Designing a minibinder against a DUF4145 domain-containing protein

The target is a bacterial DUF4145 domain-containing protein.

Target sequence: MRWYCDTCGQSIRHSRDGWVEWLIRTEGSSRLGRGFRLVHHQPASPRPQGCQYDGDQEYRRDRSIVCDVALDDFLGHDGLTYLLEVLSRGELPQEHVVEMIKRLHTPGYERARFHVQAAAAEGIIEPNMAPGFYSQGDIARVLDWADDEDRKP

Starting binder sequence: MLREFLKKIDLENPSDQDIRALVDFAREHGGTIMPLGIRKIKDRDELRDRLIRLGKLPNAKVFQDDDGDAYLQIEYSDEQFATRVRRR

All structures and outcomes here come from computation, not from laboratory measurement.

What happens when D69R reverses a charge on the binder's third strand?

Result: The variant is a better predicted binder and becomes the running best. Binder Asp69 sits near the target's Asp150, one negative charge beside another. Arginine instead forms salt bridges with target Asp147 and Asp150, which probably outweighs lying against the positive target Arg111. The binder also shifts its position, so other contacts may contribute.

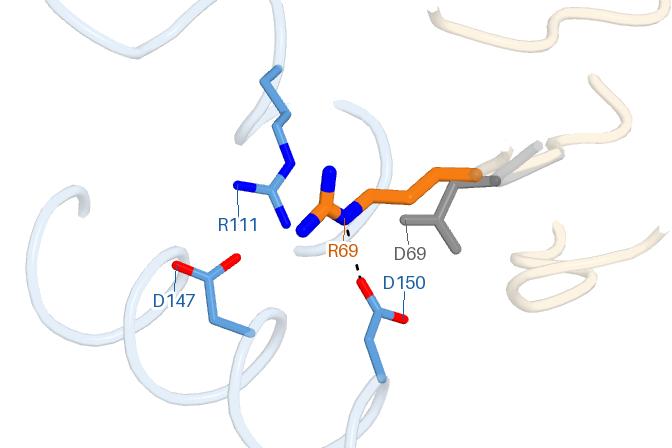
D69R beside target Arg111, Asp147 and Asp150, with the old side chain gray, the new one orange and target residues blue. Throughout, dashed lines are the polar contacts of just the one model drawn; only those that persist from model to model count as bonds in the text.

How does I33Q, a polar side chain for a hydrophobic one on the first strand, fare?

Result: It gives a better predicted binder and is carried forward. Binder Ile33 rests against target Phe114, whereas glutamine only grazes target Arg113, Phe114 and Gln117. That hardly explains the gain, which may come from elsewhere, such as a new hydrogen bond from binder Gln73 to target Arg113.

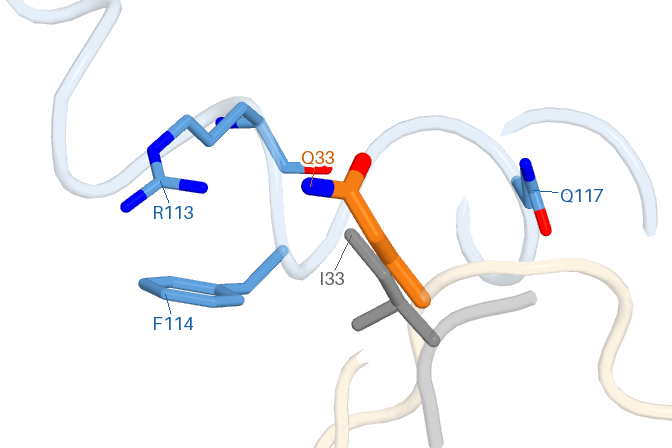
I33Q with target Arg113, Phe114 and Gln117.

What about Q64H, on the second strand?

Result: This is a far poorer predicted binder, so Gln64 stays. Either residue makes a backbone hydrogen bond with target Gly9. However, binder Thr32 and Arg44 lose hydrogen bonds to target Gln117 and Cys8, respectively, suggesting that the ring disturbs the fit indirectly.

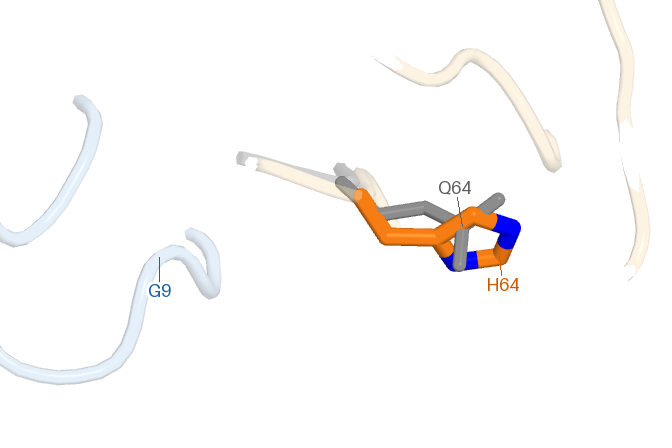
Q64H with target Gly9.

Suppose R69W puts a large aromatic group on the third strand. What follows?

Result: A much poorer predicted binder follows, and Arg69 is retained. The variant cannot be placed reliably on the target, so its contacts are unknown. Tryptophan is bulky and uncharged, and presumably cannot replace arginine's salt bridges to target Asp147 and Asp150.

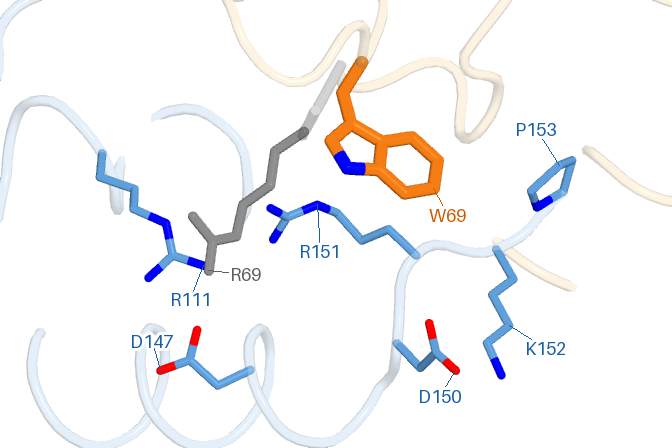
R69W with nearby target residues, including Arg111, Asp147 and Asp150.

What do D65V on the second strand and F81S in the fourth helix do together?

Result: They make a far poorer predicted binder, and neither is kept. Binder Val65 still touches target Tyr4 but lacks aspartate's hydrogen bond to it. The small Ser81 gives up the binder's phenylalanine contacts with target Pro93 and His96. Either loss could be responsible.

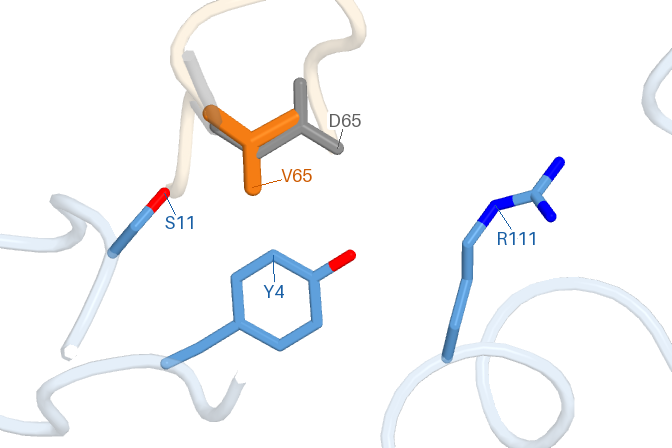
D65V with target Tyr4, Ser11 and Arg111.

How about K7T in the first helix, paired with P58K on the second strand?

Result: The pair yields a better predicted binder, the new running best. Binder Lys7 only brushes target Pro153, and Thr7, Pro58 and Lys58 have no lasting contact with the target. The benefit may be indirect: binder Asp45 regains a salt bridge to target Arg47, lost with I33Q, and binder Tyr71 adds a hydrogen bond to target Arg111. Neither edit can be credited alone.

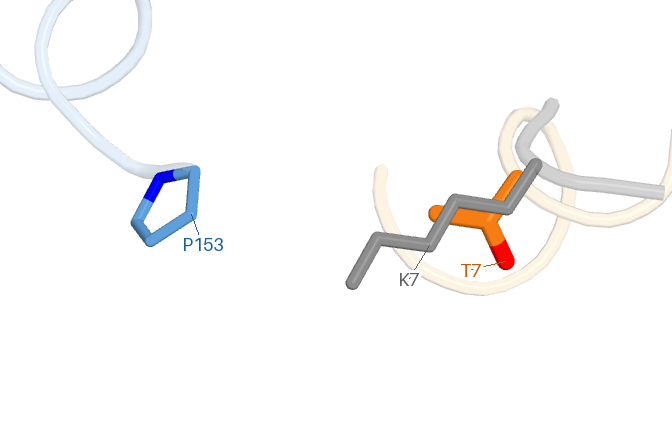
K7T with target Pro153.

What if D45H in the third helix and D65Q on the second strand remove two negative charges?

Result: The design is a far poorer predicted binder, so both aspartates remain. In the running best, binder Asp45 pairs with target Arg47, and binder Asp65 hydrogen-bonds to target Tyr4. Disrupting these is a plausible cause, but there is no dependable model of the new complex to confirm it.

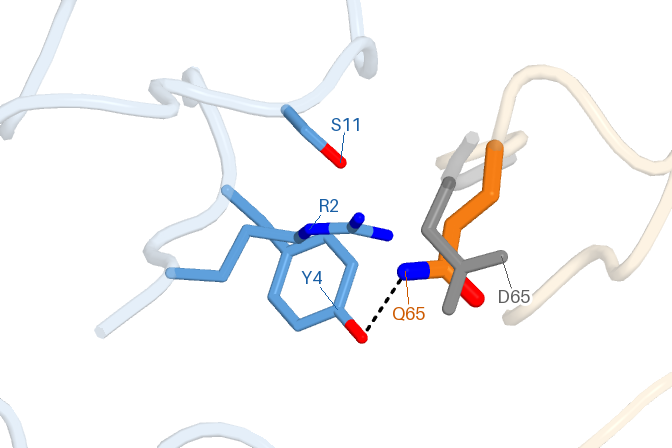
D65Q with target Arg2, Tyr4 and Ser11.

Where do R3Y in the first helix and Y71V on the third strand lead?

Result: They lead to a much poorer predicted binder and are dropped. Binder Arg3 forms a salt bridge with target Glu149. Binder Tyr71 lies against target Tyr4, Phe114 and His115, with hydrogen bonds to Arg111 and His115. The variant's placement is uncertain, but losing the charge, the broad ring or both probably hurts.

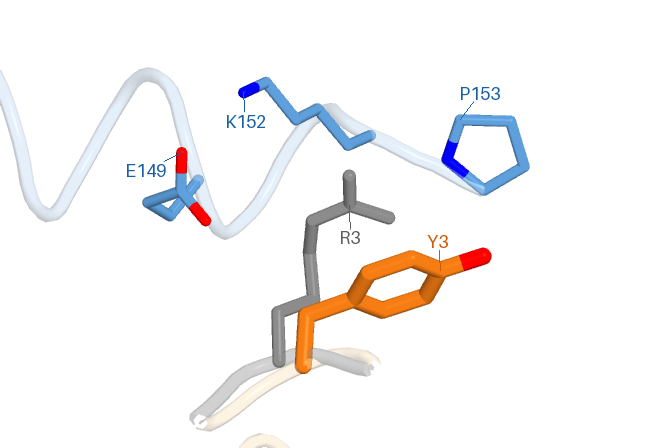
R3Y, overlaid on the earlier design's pose, with target Glu149, Lys152 and Pro153.

What comes of D45Y and R48L, both in the third helix?

Result: The variant is a poorer predicted binder, and the running best stands. Binder Tyr45 trades the salt bridge with target Arg47 for contact with target Cys8. Binder Leu48 removes a positive charge near that same arginine but makes no stable contact itself. Any relief from repulsion seems too small to cover the losses, which include two hydrogen bonds elsewhere.

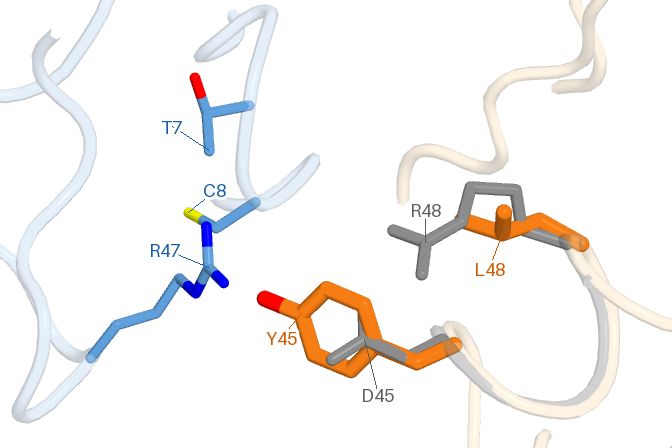
D45Y and R48L with target Thr7, Cys8 and Arg47.

How do two new tyrosines, F63Y and R69Y, suit the second and third strands?

Result: With them the design is a far poorer predicted binder, and both are set aside. Binder Phe63 nestles against target Tyr4, Gly9 and Phe114, where an added hydroxyl might not fit. Binder Tyr69 cannot supply the salt bridge to target Asp150. No trustworthy arrangement emerges for the variant, so both explanations are tentative.

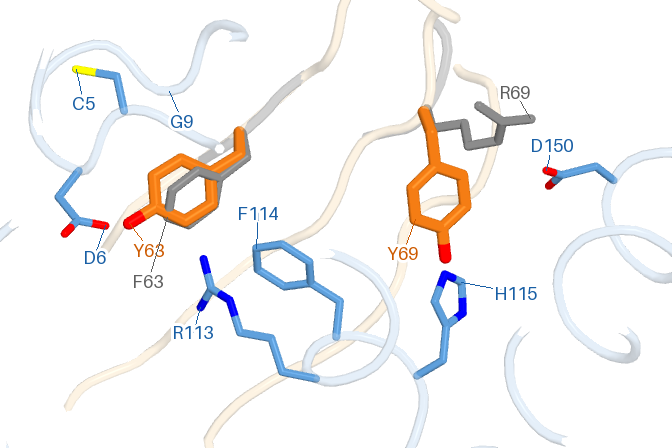
R69Y and F63Y, overlaid on the earlier design's pose, with target residues including Gly9, Phe114 and Asp150.

And R69N alone, placing a small neutral amide on the third strand?

Result: It is a poorer predicted binder, so arginine stays. Binder Asn69 scarcely reaches target Asp150, with which arginine forms a salt bridge, and binder Asp65 loses its hold on target Tyr4. Aspartate, tryptophan and asparagine all trail arginine in single edits, suggesting that reach and positive charge matter here.

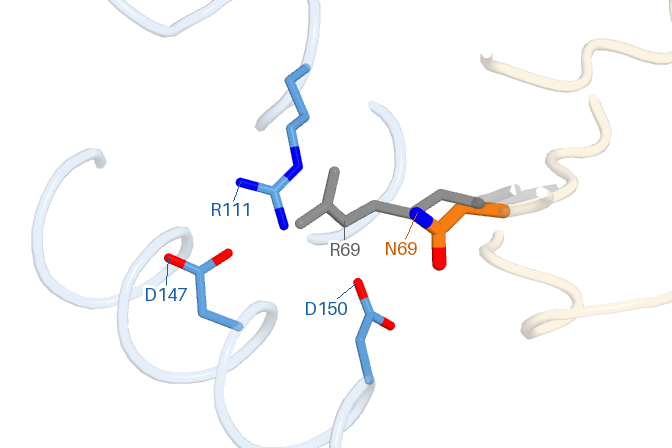
R69N with target Arg111, Asp147 and Asp150.

What does Q73L, a hydrophobic replacement further along that strand, do?

Result: Leucine makes a poorer predicted binder and is not adopted. Binder Gln73 hydrogen-bonds to target Arg113, while leucine leans on target Phe114 instead. The polar link appears to be worth more than the added packing.

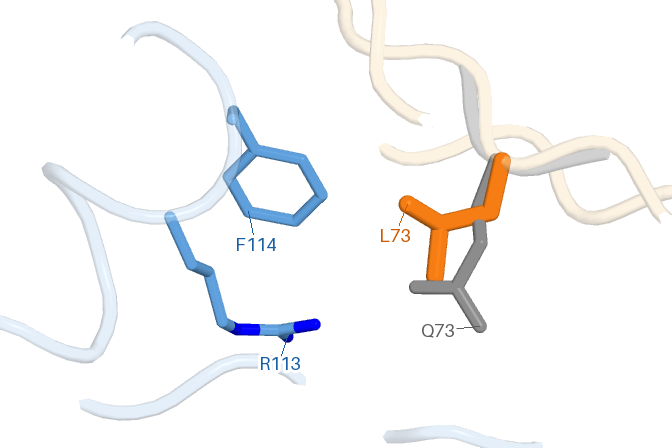
Q73L with target Arg113 and Phe114.

What happens when F63H exchanges one ring for another on the second strand?

Result: The exchange produces a far poorer predicted binder, and Phe63 is kept. Histidine still meets target Gly9 and Phe114 but no longer Tyr4, and the salt bridge from binder Asp45 to target Arg47 disappears. A smaller, more polar ring seems to fill this aromatic patch less well.

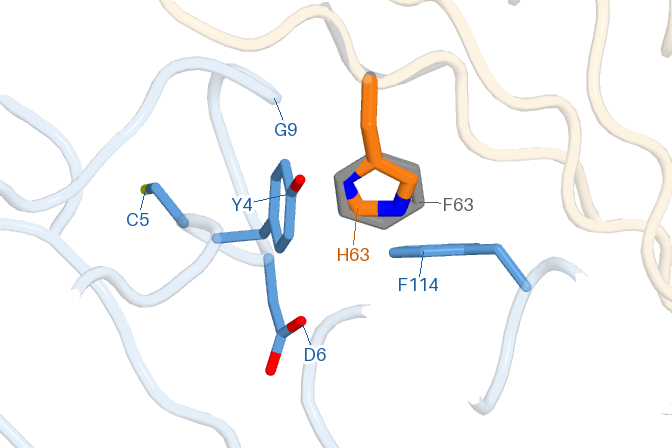
F63H with target residues including Tyr4, Gly9 and Phe114.

How does the charge reversal D45K play out in the third helix?

Result: This variant is a poorer predicted binder, leaving Asp45 in place. The salt bridge to target Arg47 is gone, and lysine finds no steady partner. Together with the two paired edits at this position, that points to a preference for negative charge.

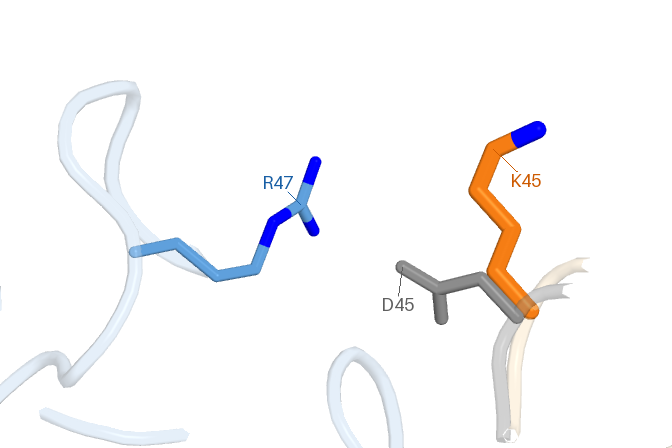
D45K with target Arg47.

What about R44H, one position earlier in that helix?

Result: Histidine gives a poorer predicted binder, and the running best is unchanged. Binder Arg44 lies along target Gln10 and hydrogen-bonds both to it and to the backbone of target Cys8. Histidine keeps none of this, probably because it is too short.

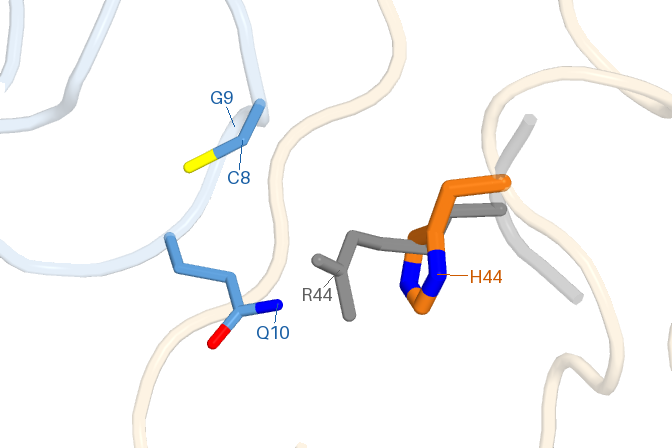
R44H with target Cys8, Gly9 and Gln10.

What if G31F adds a large side chain to the loop before the first strand?

Result: The design is a better predicted binder and takes over as the running best. Binder Gly31 makes only glancing contact with target Gln117. Phenylalanine spreads across Gln117, Ala118 and Ala121 on a target helix, where the small alanines likely offer an accessible nonpolar surface. Binder Gln33 also gains a hydrogen bond to target Arg113.

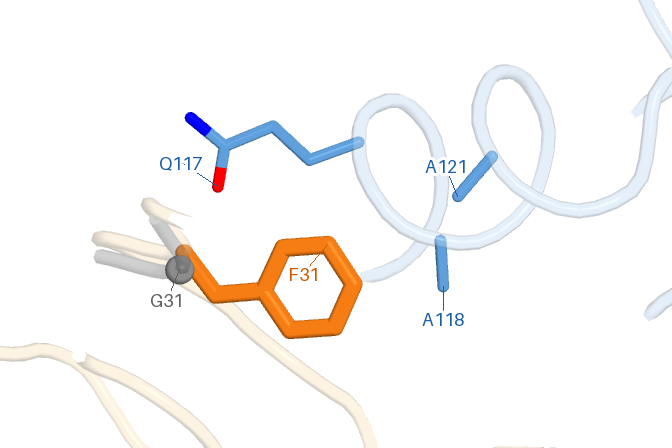
G31F with target Gln117, Ala118 and Ala121.

How do two loop edits, F31L and D66E, fare together?

Result: The variant is about equally good as a predicted binder, so neither is carried forward. Binder Leu31 touches target Gln117 but not the two alanines. Binder Glu66 forms a salt bridge with target Arg2, where aspartate pairs with Arg13, and still hydrogen-bonds to target Ser11. The effects may both be small, or they may cancel.

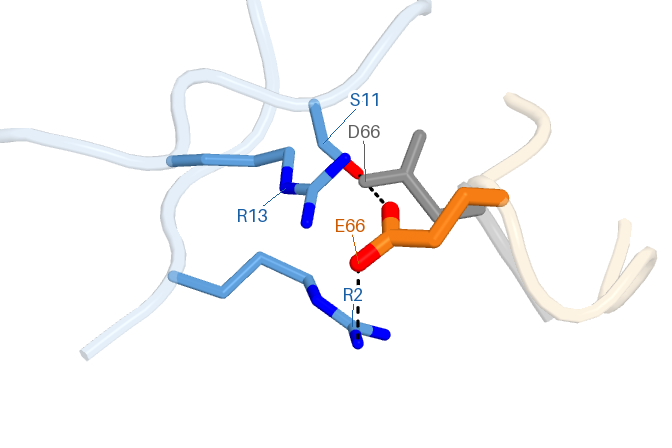
D66E with target Arg2, Ser11 and Arg13.

The best design overall carries K7T, G31F, I33Q, P58K and D69R. It is a far better predicted binder than the start, with a confidently modelled interface.

Final binder sequence: MLREFLTKIDLENPSDQDIRALVDFAREHGFTQMPLGIRKIKDRDELRDRLIRLGKLKNAKVFQDDDGRAYLQIEYSDEQFATRVRRR

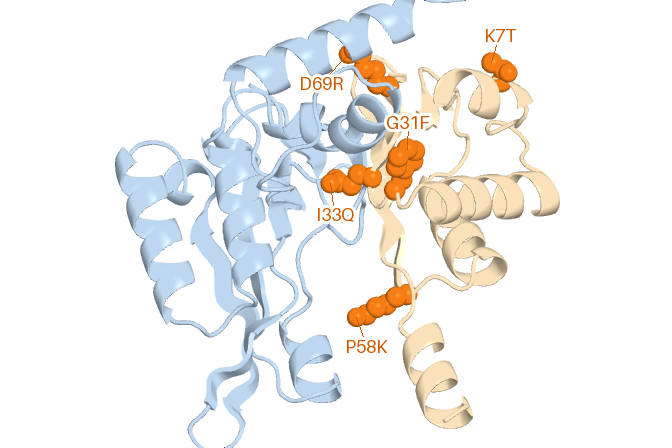
The final complex, with the target pale blue, the binder pale orange and side chains that differ from the start as orange spheres.

What, then, does this target want from a binder? The predictions favor an aromatic center, with binder Phe63 and Tyr71 against target Tyr4 and Phe114, and a hydrophobic side chain at binder position 31 facing the target helix. Around these they favor complementary charges: binder Arg69 for target Asp147 and Asp150, and binder Asp45 for target Arg47. They also favor polar side chains with reach: binder Arg44 for target Cys8 and Gln10, and binder Gln33 and Gln73 for target Arg113. Binder Asp65 adds a hydrogen bond to target Tyr4, though it and Tyr71 are tested only in paired edits.

The predictions argue against neutral or acidic replacements at binder position 69, removing the acid at 45, leucine at 73, and histidine at 44, 63 or 64.